Nanobody design against a response regulatory domain

The starting design was a 119-residue nanobody (VHH), modelled against the helices and strands of a response regulatory domain-containing protein from the Rhizobium/Agrobacterium group. All structures and binding outcomes here were computed, and none was tested by experiment.

Target sequence: MDIDVQKDRTIVAIAADDAMLRSLAFALGVEGFHVLGCASWRAARPLIAGSVCVIVDVDICRKDADARRSLEDSANRIIVLTDGMPSPEAARNHRLVAKPLEGSDILAEVDRFRRALGTNT

Starting nanobody: QVQLVESGGGLVQAGGSLRLSCAASGIVDSIEDEGWYRQAPGKERELVAGIRIRDGRTYYADSVKGRFTISRDNAKNTVYLQMNSLKPEDTAVYYCAALVRDGILEFYWGQGTQVTVSS

Here is the predicted structure of the unmutated complex.
């Protein structure tokens, strides 16, 4: 599998909660995605350009102002995992998925971004 | 990064045994857990057995406890699944998986090996 094919199936997941990262990596990995699980925005930042989308726990947005600014710039391919509380940290263009996660919910949102890319393979 | 190669699958009669192997290569020192998952046609992929590398603790799905044994040869970076008392419901593609952390958490999967248990 070459790099270009893996790019359209690569997802960056950002959450401080390790159990959440493991669950995302498993659920999406079963569907053929390769998940890069990051505990912080700083760890994720260099990986984002090579991904089809970014899944980020709202708690990352709450504690990291650089993350909030960067996510506003890339809103079209960002999924924010919400905790059911108001989330002013999420831009209006973000897709929102409430926790606790069901695998079908997150997969539907990821598939939306994959279909929108002109180079899906 | 990490490549996983399964072997040992095949066709076996109910009550028989098979041993699966999964050889890991690449950045193997960063593997935290290794294990086996399986997927039957039309079913979701499920955990079969796993081993935590740090302390050697093993864990199993209820459906295979007492029949399957996971073990690891650390010198060869190879994980084994000994499957005894096989039943037709054990028929599936078996996938080796590794949970890797080198700053970034990743799941790596093998390509899978078919196990078919006939009546």

Numbering runs sequentially along each chain and follows no antibody scheme. The nanobody sat on the target mainly through CDR3. Its Ile104 lay against target Leu36, Cys38 and Leu47, while its Leu105 touched Arg22 and Gly37 and formed a backbone-to-backbone hydrogen bond with the latter. Binder Glu106 hydrogen-bonded to target His34 and rested on Leu36, and binder Tyr108 also met His34.

On the target's helical surface, Asp18 formed a salt bridge with CDR3 Arg101, which lay near the like charge of target Arg22. Arg22 in turn touched CDR3 Leu99 and paired with CDR1 Glu32. CDR3 Phe107 covered target Ala25 and Phe26. From the framework, Tyr37 reached target Phe26, Arg45 reached Val30, and Trp109 reached both. Each step changed the best design so far, called the reference, and was compared with it.

Step 1. D33E+R54S was predicted to boost binding. In CDR1, Asp33 had only grazed target Arg22, whereas Glu33 formed a salt bridge with it, plausibly because the extra methylene brought the carboxylate within reach. CDR2 position 54 had no lasting target contact before or after. The bridge was the likelier cause, although the changes were not separated. Both were carried forward.

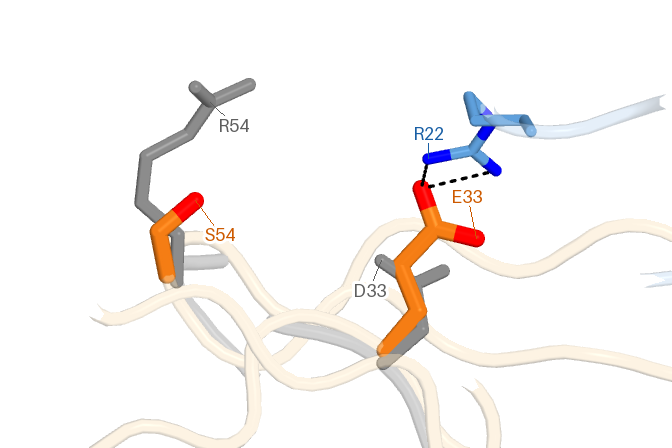
D33E+R54S with target Arg22, showing old side chains in gray, new ones in orange and the target residue in blue. Each close-up shows one of several predicted models, with close polar atoms joined by dashes; the description keeps to bonds found in a majority of the models.

Step 2. With R57S+F107L, predicted binding was much weaker. In the reference, CDR3 Phe107 rested on target Ala25, and CDR2 Arg57 made no consistent contact. The variant could not be placed reliably on the target, and the old contacts did not explain so large a loss. The reference stayed.

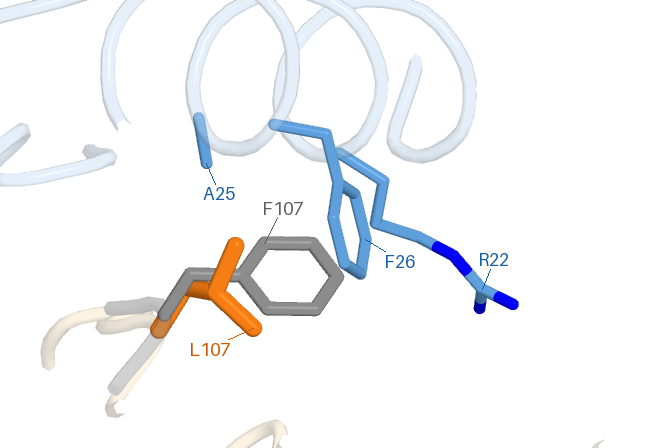
F107L beside target Arg22, Ala25 and Phe26.

Step 3. V100T+F107L was predicted to bind better. Where Phe107 had rested on target Ala25, Leu107 lay against both Ala25 and Phe26, suggesting that a branched aliphatic group fitted this nonpolar patch of helix. CDR3 position 100 stayed out of regular contact. Since F107L had also been part of the loss in step 2, it could not take the credit alone. This variant became the reference.

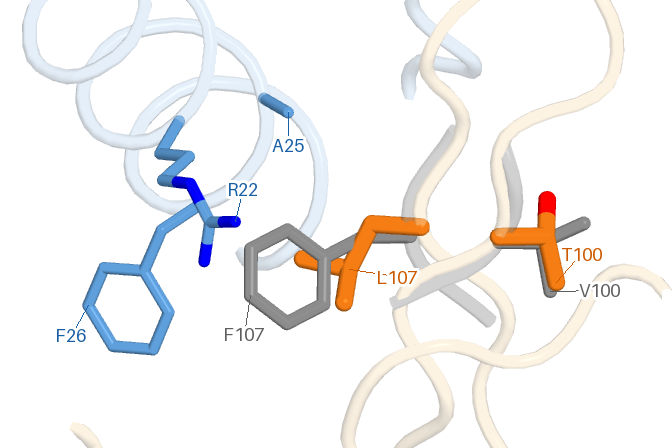
V100T+F107L with target Arg22, Ala25 and Phe26.

Step 4. L99Q+E106M brought a large predicted loss. Binder Leu99 had leaned on target Arg22, and Glu106 had hydrogen-bonded to His34 while touching Leu36. Glutamine made the first site more polar, and methionine removed the carboxylate from the second. Either could have mattered, but the variant had no dependable pose to inspect and was dropped.

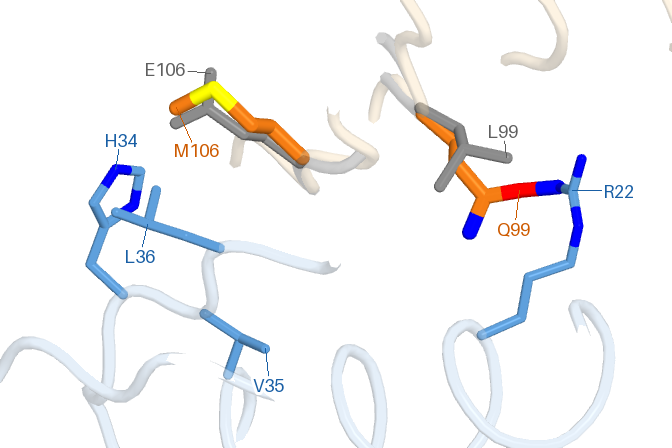
L99Q+E106M with target Arg22, His34, Val35 and Leu36.

Step 5. I104S+L105G was predicted to diminish binding sharply. In the reference, Ile104 covered target Leu36, Cys38 and Leu47, while Leu105 met Leu21 and Gly37 and kept its backbone bond to Gly37. Stripping both large nonpolar side chains from CDR3 probably removed much of the buried surface. No convincing placement emerged, and neither change was kept.

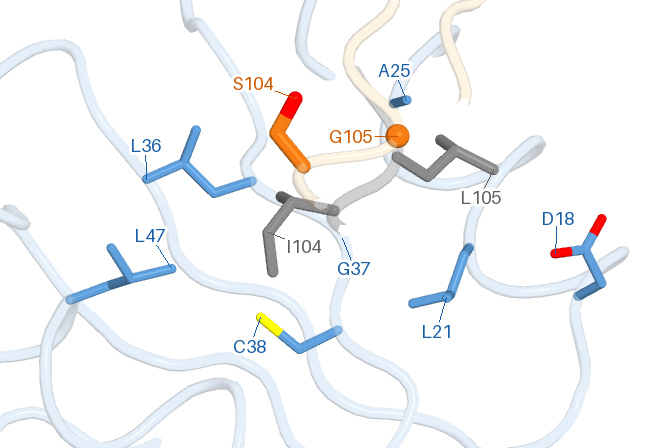
I104S+L105G overlaid on the reference pose, near target Leu21, Leu36, Gly37, Cys38 and Leu47.

Step 6. L99V+L105V was predicted to bind far worse. The binder leucines had reached target Arg22 from position 99, and Leu21 and Gly37 from position 105. With valines, the pose became uncertain. Valine is still nonpolar but is shorter and branches next to the backbone, so reach or shape seemed to matter at one or both sites. The reference was retained.

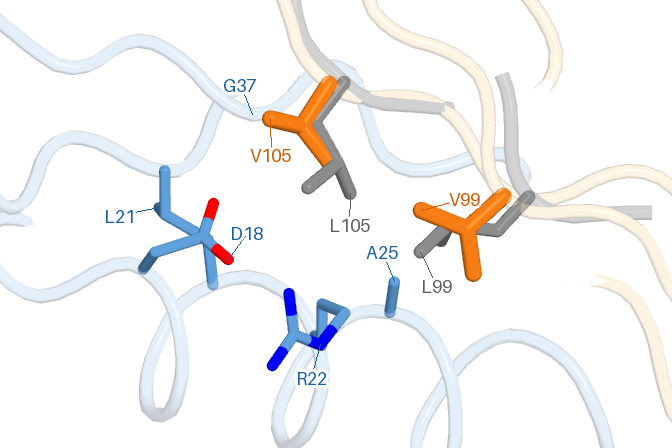
L99V+L105V with target Leu21, Arg22 and Gly37.

Step 7. For L105S+Y108L, predicted binding was far weaker. A small, polar serine was unlikely to replace Leu105 against target Leu21, and leucine at CDR3 position 108 lacked the aromatic ring that had lain against target His34. The variant had no reliable pose, and the two effects could not be told apart. It was set aside.

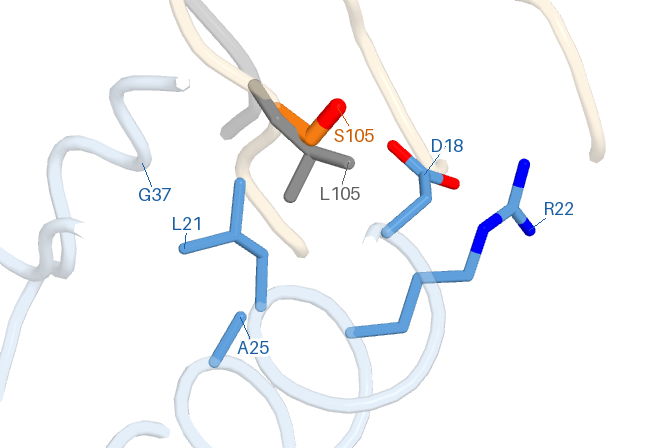
L105S overlaid on the reference pose, near target Leu21, Arg22 and Gly37.

Step 8. E33D+L107Q gave a large predicted loss. Binder Asp33 kept the salt bridge to target Arg22 this time, so the shorter acid could reach it after all. Gln107 only brushed target Ala25, Phe26, Gly29, His34 and Val35, whereas leucine had sat firmly on the first two. That pointed to a polar amide being ill suited to the nonpolar patch, although L107Q was not tried alone. The reference stood.

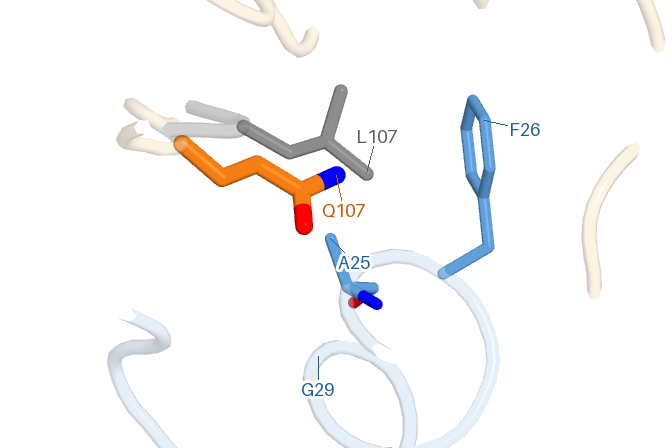
L107Q beside target Ala25, Phe26 and Gly29.

Step 9. G103S+L105T was predicted to bind much worse. CDR3 Gly103 had lightly touched target Gly37, the backbone partner of binder Leu105. Serine may have restricted the loop's shape, and threonine offered less nonpolar reach toward target Leu21. With the variant's position unresolved, both remained inferences. The changes were discarded.

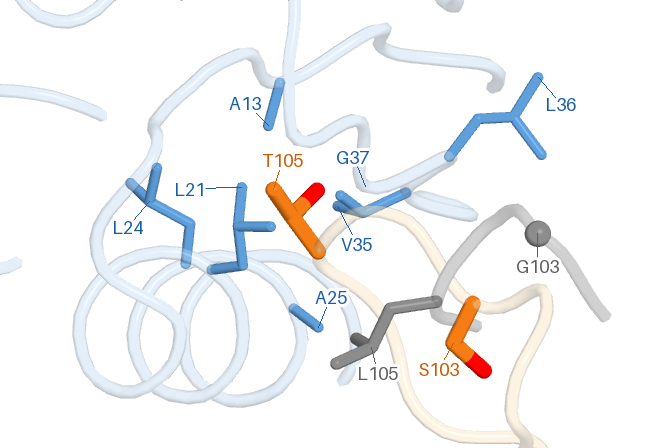
G103S+L105T overlaid on the reference pose, near target Leu21, Ala25, Leu36 and Gly37.

Step 10. After I104T+L105D, predicted binding was much weaker. Threonine put a hydroxyl where Ile104 had met target Leu36, Cys38 and Leu47, and aspartate put a charge where Leu105 had met Leu21. Burying such groups without partners is costly, which may be why no trustworthy pose was found. The reference was unchanged.

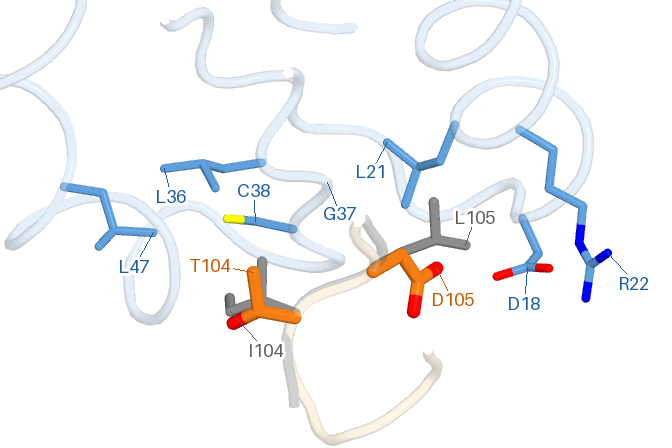
I104T+L105D overlaid on the reference pose, near target Leu21, Leu36, Gly37, Cys38 and Leu47.

Step 11. E33G+I104A was predicted to diminish binding greatly. The nanobody adopted a different pose, in which Gly33 skimmed target Gly84 and Pro86 and Ala104 had no stable contact. Losing the bridge to target Arg22 together with the bulk against Leu36, Cys38 and Leu47 probably left too little to hold the original arrangement. Neither change went forward.

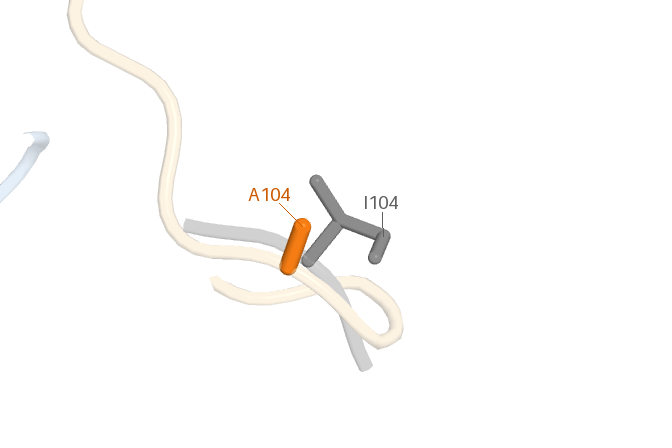
I104A with the old binder overlaid on the new pose and no target residue near enough to draw.

Step 12. E33Q+E106N produced a large predicted loss. Both changes replaced a binder acid with a neutral amide. Gln33 could not form a salt bridge with target Arg22, and the shorter Asn106 may have fallen short of His34 and Leu36. The variant could not be positioned with confidence, so the reference remained.

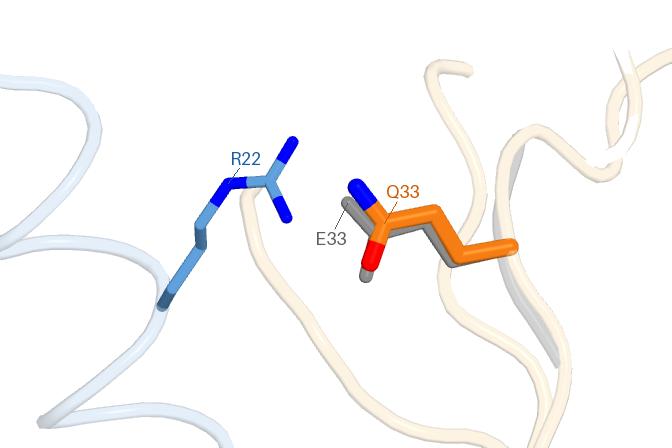
E33Q overlaid on the reference pose, beside target Arg22.

Step 13. S30A+R52D left predicted binding about the same. Neither CDR1 position 30 nor CDR2 position 52 engaged the target steadily, before or after, which probably explained why even a charge reversal was tolerated. The changes were not adopted.

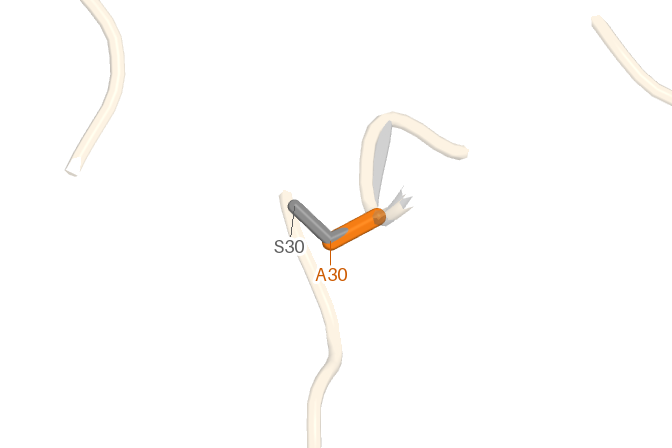
S30A, with no target residue close enough to show.

Step 14. R101K+E106R was predicted to bind far worse. Lys101 kept the salt bridge to target Asp18 and no longer had the close like-charge approach to Arg22. Arg106 still lay on target His34 and Leu36, but the hydrogen bond to His34 was gone, as was binder Tyr108's contact with that histidine. The disruption around His34 made E106R the likelier cause, though it was not isolated. The reference was kept.

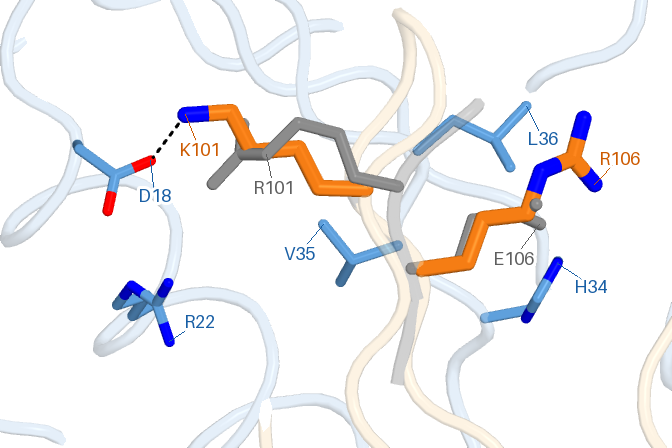
R101K+E106R with target Asp18, Arg22, His34 and Leu36.

Step 15. With I104D+L107S, predicted binding was far weaker. Binder Ile104 had covered the target patch around Leu36, and Leu107 the one at Ala25 and Phe26. An acid and a small hydroxyl-bearing side chain were presumably poor partners for these nonpolar surfaces. The variant lacked a credible pose and was dropped.

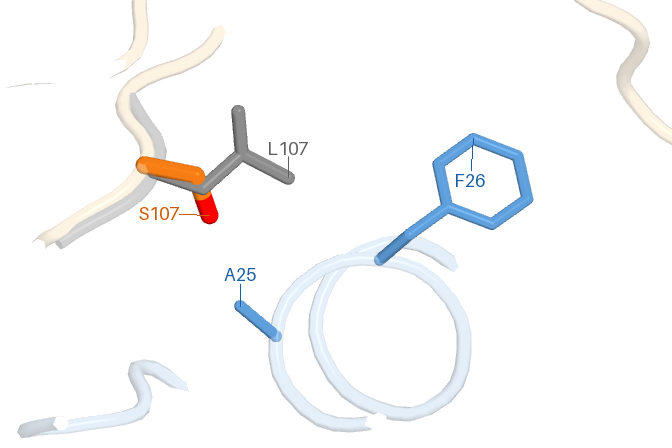
L107S overlaid on the reference pose, beside target Ala25 and Phe26.

Step 16. L99G+I104V was predicted to diminish binding severely. Glycine removed the side chain that had leaned on target Arg22 and may have loosened CDR3, while valine trimmed a carbon from the group facing Leu36, Cys38 and Leu47. The pose was uncertain, and whether valine alone would have been tolerated stayed unknown. The reference held.

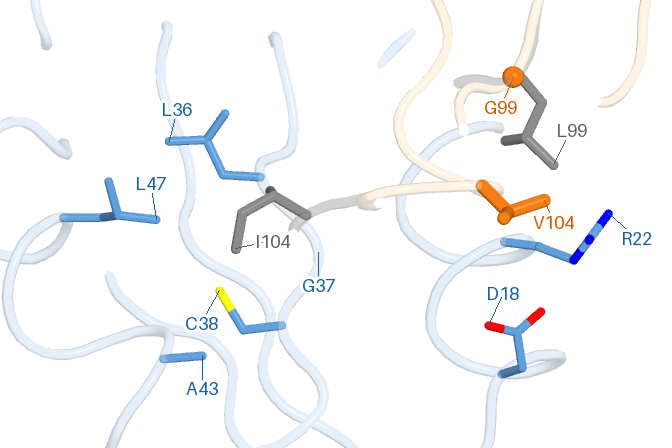
L99G+I104V overlaid on the reference pose, near target Arg22, Leu36, Cys38 and Leu47.

Step 17. E34M+R57S was predicted to bind about as well as the reference. CDR1 position 34 and CDR2 position 57 had no persistent target contact in either form. Both changes from step 2 had now been tolerated in other combinations, leaving that loss unexplained. This variant was not carried forward.

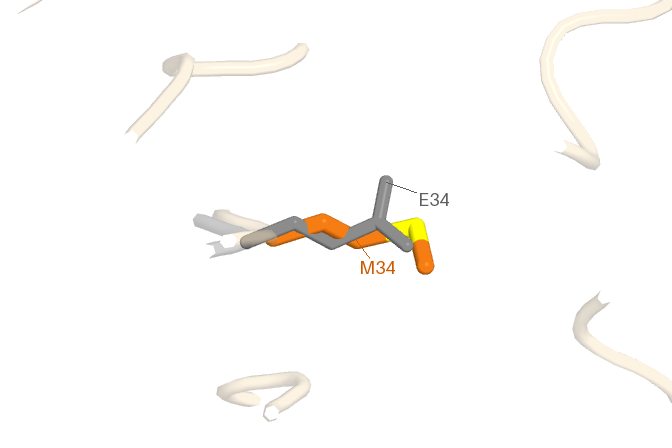
E34M, with no target residue within drawing range.

The best design overall came from step 3 and carried D33E+R54S+V100T+F107L. It was predicted to bind far better than the start, and its interface was modelled with confidence. Binder Glu33 had replaced Glu32 as the salt-bridge partner of target Arg22, and framework Trp109 touched target Gly29 as well as Phe26 and Val30.

Final nanobody: QVQLVESGGGLVQAGGSLRLSCAASGIVDSIEEEGWYRQAPGKERELVAGIRISDGRTYYADSVKGRFTISRDNAKNTVYLQMNSLKPEDTAVYYCAALTRDGILELYWGQGTQVTVSS

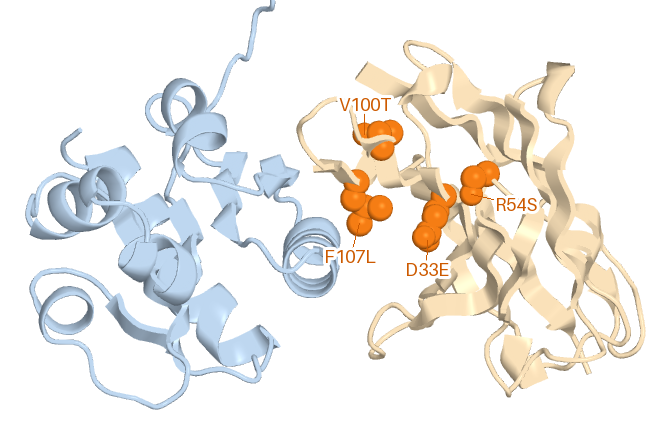
The final complex, with the target in pale blue, the binder in pale orange and side chains that differ from the start as orange spheres.

Against this target, the predictions favored a CDR3 with sizeable nonpolar side chains: Ile104 on target Leu36, Cys38 and Leu47, Leu105 on Leu21 with its backbone bonded to Gly37, Leu107 on Ala25 and Phe26, and Leu99 along Arg22. Around these they favored a CDR1 acid, here Glu33, paired with target Arg22, and Glu106 hydrogen-bonded to target His34 with Tyr108 alongside. A positive residue at binder position 101 faced target Asp18, and framework Tyr37, Arg45 and Trp109 covered the Phe26 and Val30 surface, although the need for these was not tested.

The predictions disfavored variants that shortened the nonpolar CDR3 side chains or made them polar, and those that lost the acid at binder position 33 or 106. Binder positions 30, 34, 52, 54 and 100 appeared more tolerant, while position 57 gave mixed results. Because every step combined two changes, the preference at any single position remained an inference, best supported at 104 and 105, where every variant with a replacement showed a large predicted loss.